The target was a cysteine-rich CPCC domain-containing protein from Spirosomataceae.

Target sequence: MTKYTCPCCGYRTMDLGPGHYEICPVCFWEDDPIQKQNPNYDGGANKVSLRAGQQNFINFGACEEDMRVYTRPPNNEELRDVDWRQLN

Starting nanobody, numbered sequentially along the chain: QVQLQESGGGLVQAGDSLRLSCTTSGSTVSDYRMGWFRQAPGEEREFGASINRSGNTMYADSVKGRFTISRDNAKNTVYLQMNSLKAEDTAVYYCAASKSGGKPYAELYDYWGQGTQVTVSS

Structure prediction before any mutation:
Amino acid sequence: MTKYTCPCCGYRTMDLGPGHYEICPVCFWEDDPIQKQNPNYDGGANKVSLRAGQQNFINFGACEEDMRVYTRPPNNEELRDVDWRQLN
Amino acid sequence: QVQLQESGGGLVQAGDSLRLSCTTSGSTVSDYRMGWFRQAPGEEREFGASINRSGNTMYADSVKGRFTISRDNAKNTVYLQMNSLKAEDTAVYYCAASKSGGKPYAELYDYWGQGTQVTVSS
């Protein structure tokens, strides 16, 4: 089965399709469908918007600073999705 | 609205096990992220464990490996199995529910039970 792409970090880490509130093990983003549809919205399952979470992952490897203790690097099977792009 | 009622607290000795239960009413437990928090006297409420709507679990480092959160949707109940209890686990344990957020951040949980006391004697 093909893993789904985490919208925050771009790695293929998700067992469930979009919008099932699954937590990405790499960046710890919780896949909130409202925040996916509204990338500037920071009032959902995550303390930051999707757009901010993407930048946070680039900056320090987690969607939120306080989540750094829960994250891990992607493993060899969790490939970066070549079609994933950071939101502007 | 969902109402939460904890049970299963009590006085035990270090090394013992306890199982806490949190029964939901007014809504279906599977519609929520469910969490267990605890509060010792004079301290802020501390995250213990959570289980999200898809069944993924999360634990505080202080309880990882000793506590297990689980959910029984047929009984509208969330459990916290607490093994190898220590005096430091003494606290009031609260069940909490969130529709949209609620990682280890207590302020993102919308509904709370009244709490159940767990006391671990050394």

All structures and binding outcomes here were computed, not measured.

Round 1 paired R53->N with Y59->H in the binder's CDR2. R53 had rested against target Y21, and Y59 had grazed target Y70. The variant was predicted to bind worse than the starting design, which remained the baseline. It could not be placed reliably on the target, and this round alone could not separate the swaps.

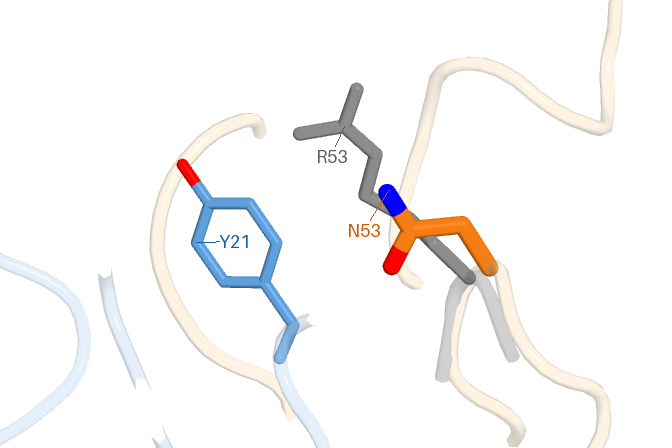
R53->N near target Y21, overlaid on the baseline pose, with the old side chain gray, the new one orange and target residues blue. These views use one predicted model apiece and draw its polar contacts as dashes; the text goes by what most predictions agree on, which may be fewer bonds.

Round 2 tried M58->A in CDR2, where the methionine lay against target F28 and Y70. The swap was predicted to impair binding. No dependable pose emerged, but alanine was probably too short to cover those aromatic rings.

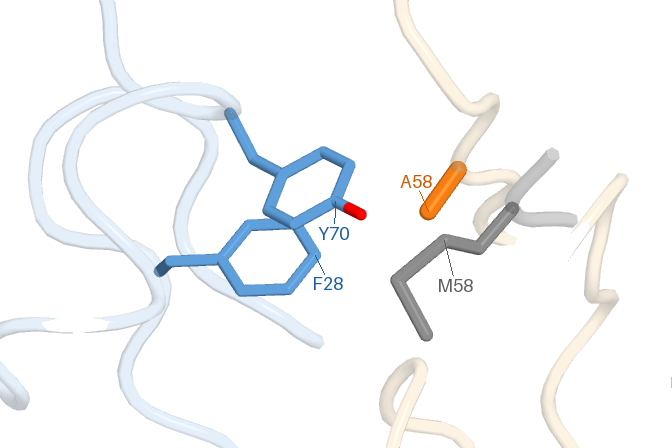
M58->A beside target F28 and Y70.

In round 3, G101->N changed a CDR3 glycine that brushed target G44 and A45. By the model, the variant was less likely to bind. Its placement was uncertain; a side chain may have crowded the loop or restricted its backbone.

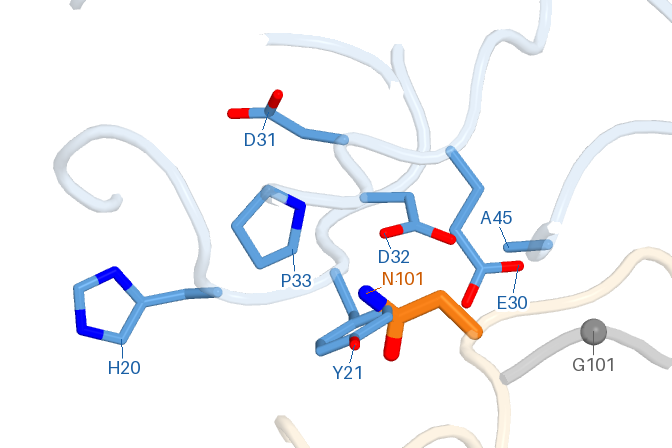
G101->N on the baseline pose, near target Y21, E30 and A45.

Round 4 made S54->I in CDR2, where serine lightly touched target L16, H20, Y21 and E22. This design was predicted to bind worse. Its contacts were unresolved, though the branched isoleucine may have been too bulky.

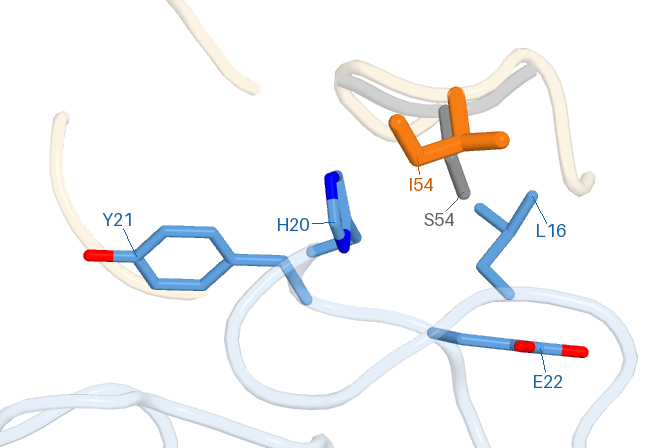
S54->I on the baseline pose, among target L16, H20, Y21 and E22.

Round 5 introduced N52->D in CDR2, replacing an amide that hydrogen-bonded to the backbone of target Y21. The swap was predicted to impair binding severely, and left no reliable pose. Aspartate's side chain cannot donate a hydrogen bond, and its charge plausibly suited this acidic part of the target poorly.

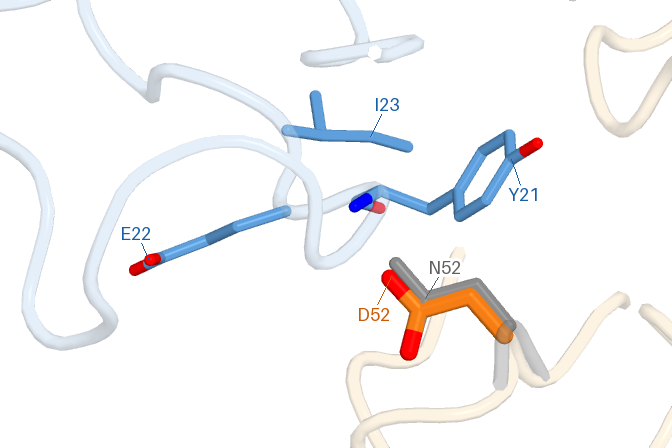
N52->D on the baseline pose, beside target Y21, E22 and I23.

Round 6 combined N52->Y with K103->V. N52 had bonded to the target's Y21 backbone, while K103 in CDR3 had hydrogen bonds to the target's F28 backbone and N46, a salt bridge to E64 and contact with M67. The pair was far less likely to bind, by the model. No clear pose formed, and losing either residue's polar bonds could have been responsible.

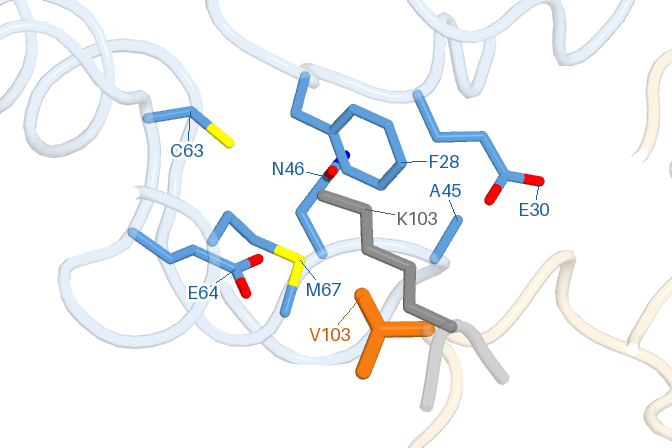
K103->V on the baseline pose, near target F28, N46, E64 and M67.

In round 7, G102->L replaced a CDR3 glycine that just reached target A45. The variant was predicted to bind far worse. It could not be positioned with confidence, perhaps because the loop had no room for a large side chain there.

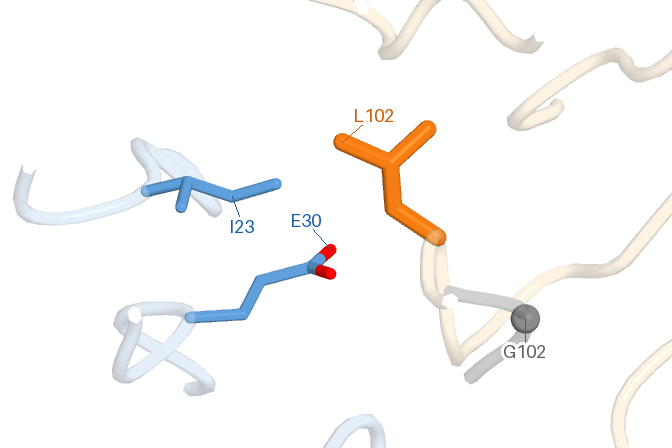
G102->L on the baseline pose, near target I23 and E30.

Round 8 joined K103->L and Y105->Q in CDR3. K103 had engaged target F28, N46, E64 and M67; Y105 had lain against target K47, D66 and M67 and hydrogen-bonded to E64. Together the swaps were predicted to impair binding greatly. The pose was uncertain, and the lost charge, the lost ring or both might have mattered.

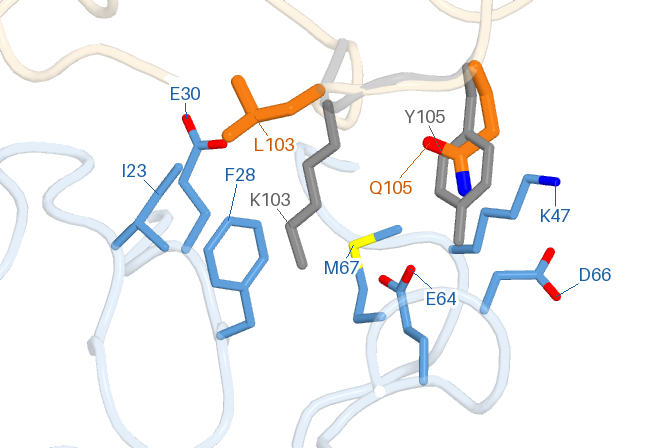
K103->L and Y105->Q on the baseline pose, with target F28, K47, E64, D66 and M67.

Round 9 tested N52->S, again at the hydrogen bond to the target's Y21 backbone. By the model, binding became far less likely, with no trustworthy pose. Since a small neutral residue had fared as poorly as aspartate, the amide's particular reach and bonding pattern seemed important.

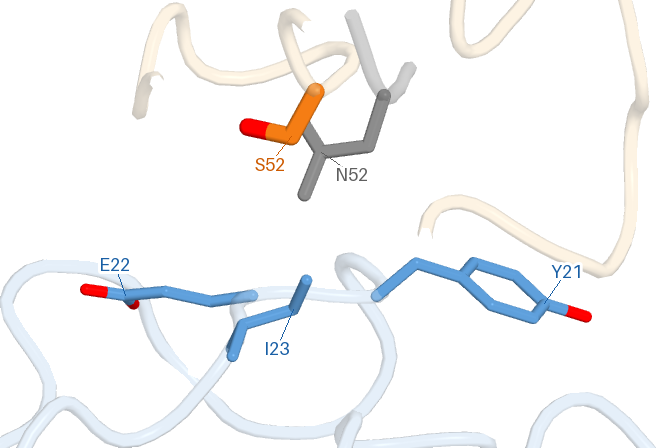
N52->S beside target Y21, E22 and I23.

Round 10 placed S100->W in CDR3, where serine skimmed target G44 and A45. The design was predicted to bind much worse. Its contacts could not be established, but the large indole may have kept the loop from approaching the target.

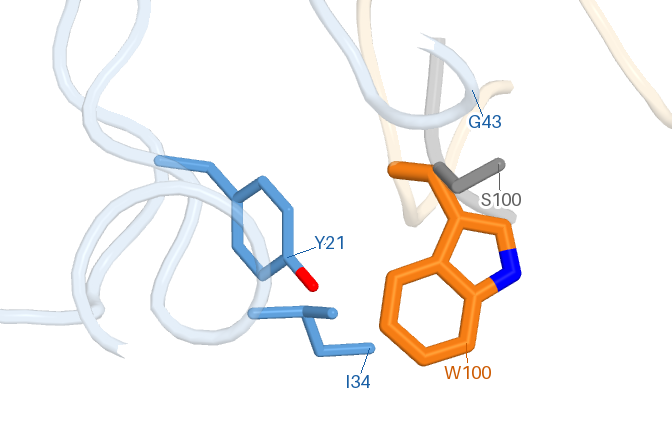
S100->W with target Y21, I34 and G43.

Round 11 made R53->N alone, still on the starting design, replacing the arginine that leaned on target Y21. The swap was predicted to improve binding and entered the baseline. N53 only grazed Y21, but binder N52 gained contact and a hydrogen bond with target E30, and binder N56 bonded to the target's I23 backbone. Binder K103 lost contact with target M67. The shorter side chain probably let CDR2 settle more favorably. The comparison also pointed to Y59->H as the liability in round 1.

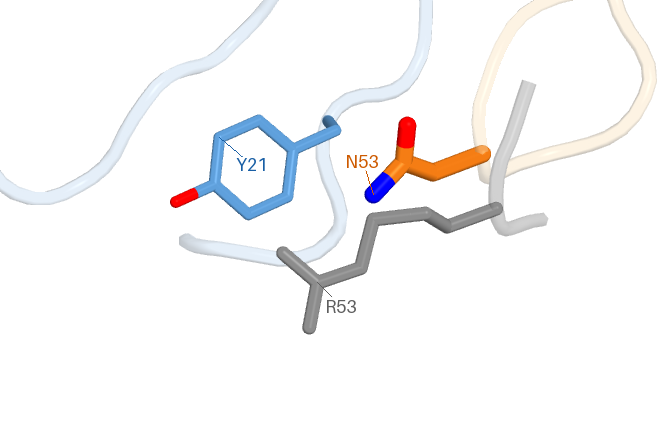
R53->N beside target Y21.

Round 12 tried K103->R on this new baseline, where lysine hydrogen-bonded to the target's F28 backbone and N46 and formed a salt bridge with E64. The variant was predicted to bind far worse. Arginine kept those bonds and touched target M67, but binder R33 lost contact with target Y21, and binder S100 lost a backbone hydrogen bond to target A45. The larger charged group may have displaced its surroundings.

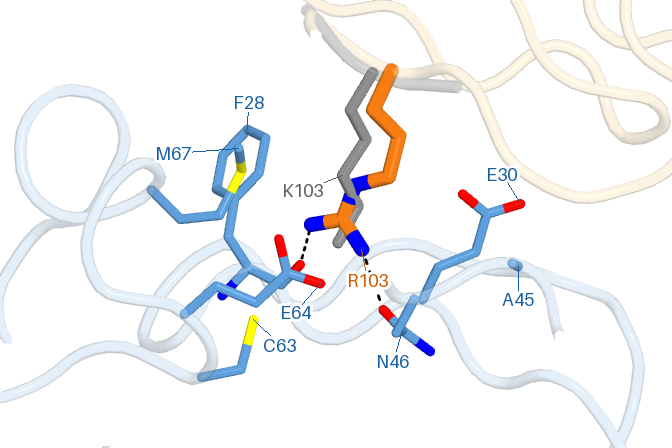
K103->R among target F28, N46, E64 and M67.

Round 13 combined R33->H in CDR1 with S54->A. R33 had contacted target Y21 and formed a salt bridge with E30; S54 had hydrogen-bonded to the target's H20 backbone. The pair was more likely to bind, by the model, and both swaps were carried forward. Those polar bonds disappeared, while H33 stayed against Y21 and A54 met target E22. Binder G102 gained a backbone hydrogen bond to E30, and binder M58 and K103 gained packing with target I23 and F28, respectively. Binder N52 lost packing with E30, as did M58 with target M67 and Y70. Smaller residues may have allowed a better fit, though neither swap could be credited alone.

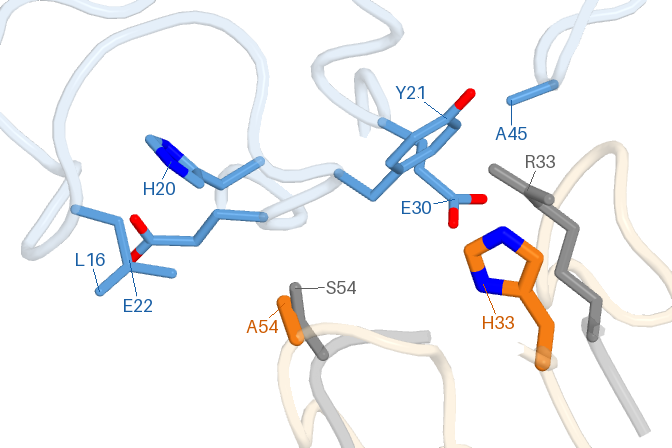
R33->H and S54->A with target H20, Y21, E22 and E30.

Round 14 applied K103->R to the updated baseline, where lysine held the same polar bonds and lay against target F28 and M67. The swap was predicted to impair binding sharply. Arginine traded the salt bridge with target E64 for one with E30, and binder M58 regained target M67 and Y70. However, binder A54, P104 and E107 lost packing with target E22, Y70 and K47, respectively, suggesting a wider shift in fit.

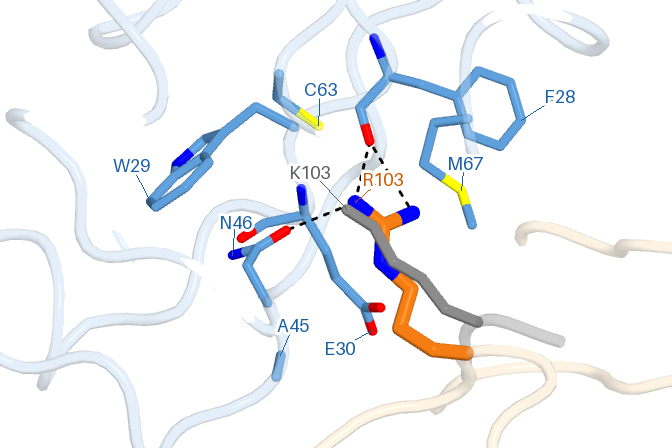
K103->R among target F28, E30, N46 and M67.

Round 15 made M58->I, where methionine sat against target I23 and F28. The variant was predicted to bind better and became the baseline. Isoleucine kept both contacts and added target Y70. Its stiffer, branched side chain probably filled a hydrophobic patch that alanine had been too small to cover.

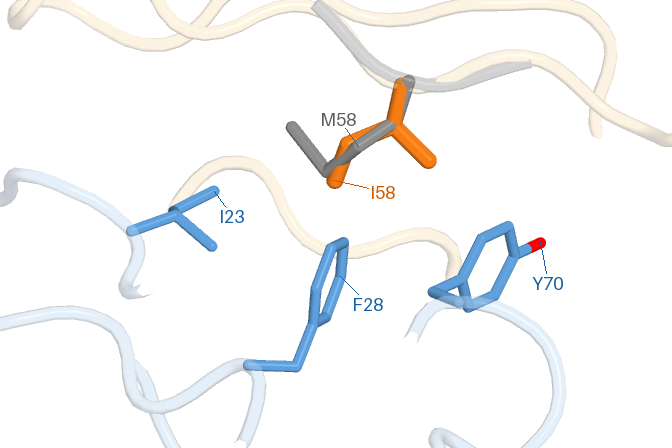
M58->I against target I23, F28 and Y70.

Round 16 paired K103->R with L108->Y in CDR3. K103 had engaged target F28, N46, E64 and M67, while L108 had only brushed target G44 and A45. By the model, this design was much less likely to bind. R103 formed salt bridges with target E30 and E64, Y108 lay against target A45 and K47 and bonded to their backbones, and binder N56 reached target E22. Binder Y105 and E107 lost packing with E64 and K47, respectively. These contacts did not readily explain the result. Earlier rounds made arginine the likely cause, leaving the tyrosine's own effect unknown.

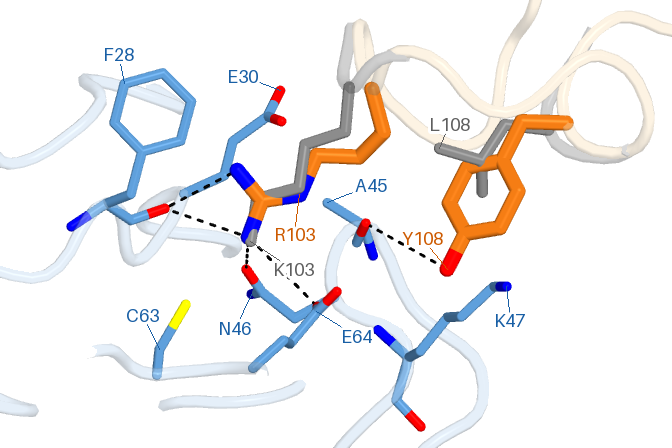
K103->R and L108->Y with target E30, A45, K47 and E64.

Round 17 introduced G102->Y at the glycine whose backbone hydrogen-bonded to target E30. The variant was predicted to bind far worse. Tyrosine kept that bond and pressed against target I23 and E30, but binder N52 lost its hydrogen bond to E30, and binder N56 lost its hold on I23. As with leucine earlier, bulk was the likely problem, here apparently crowding out CDR2.

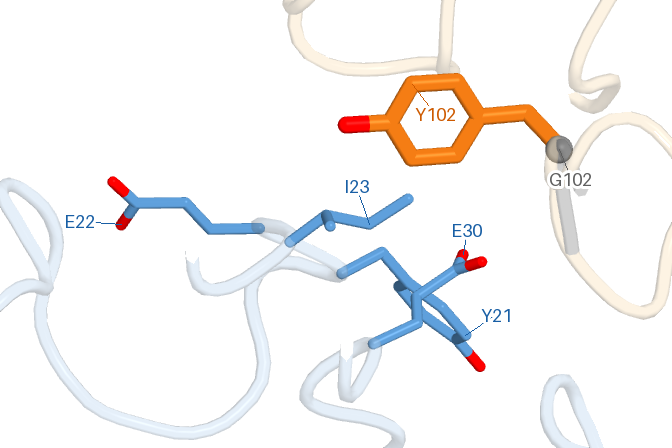
G102->Y beside target Y21, E22, I23 and E30.

The best design came from round 15 and carried R33->H, R53->N, S54->A and M58->I. It was predicted to bind far better than the start, with a confidently modelled interface.

Final sequence: QVQLQESGGGLVQAGDSLRLSCTTSGSTVSDYHMGWFRQAPGEEREFGASINNAGNTIYADSVKGRFTISRDNAKNTVYLQMNSLKAEDTAVYYCAASKSGGKPYAELYDYWGQGTQVTVSS

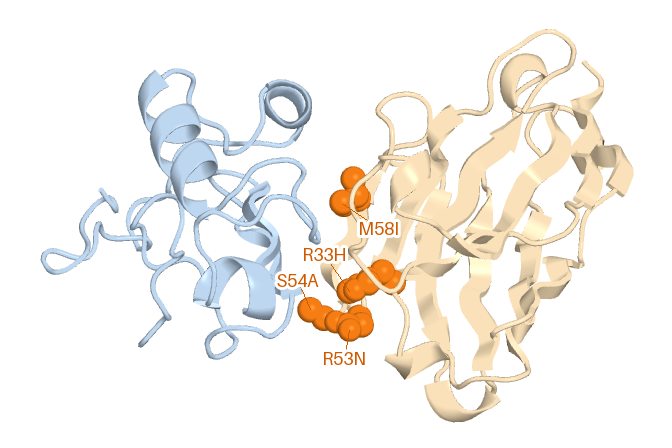
The final complex, with the target pale blue, the binder pale orange and the side chains changed from the start as orange spheres.

The predictions favored a binder that engaged this target mainly through CDR2 and CDR3. In CDR2, they favored an amide at N52, bonding to the target's Y21 backbone and E30, and hydrophobic I58 over target I23, F28 and Y70. Nearby they preferred smaller residues than the originals: N53, plus H33 and A54 as a pair. In CDR3, they favored lysine at 103, reaching target F28, N46, E64 and M67, and small residues at 100 to 102, where the backbone bonded to target A45 and E30.

Other binder residues supported the modelled interface but were never varied alone: N56 at target I23, P104 at target M67 and Y70, the Y105 ring at target K47, E64, D66 and M67, and acidic E107 at target K47. The predictions disfavored replacing binder N52 or K103, even conservatively, adding bulk at 54 or 100 to 102, trimming 58 to alanine and, at least alongside N53, placing histidine at 59.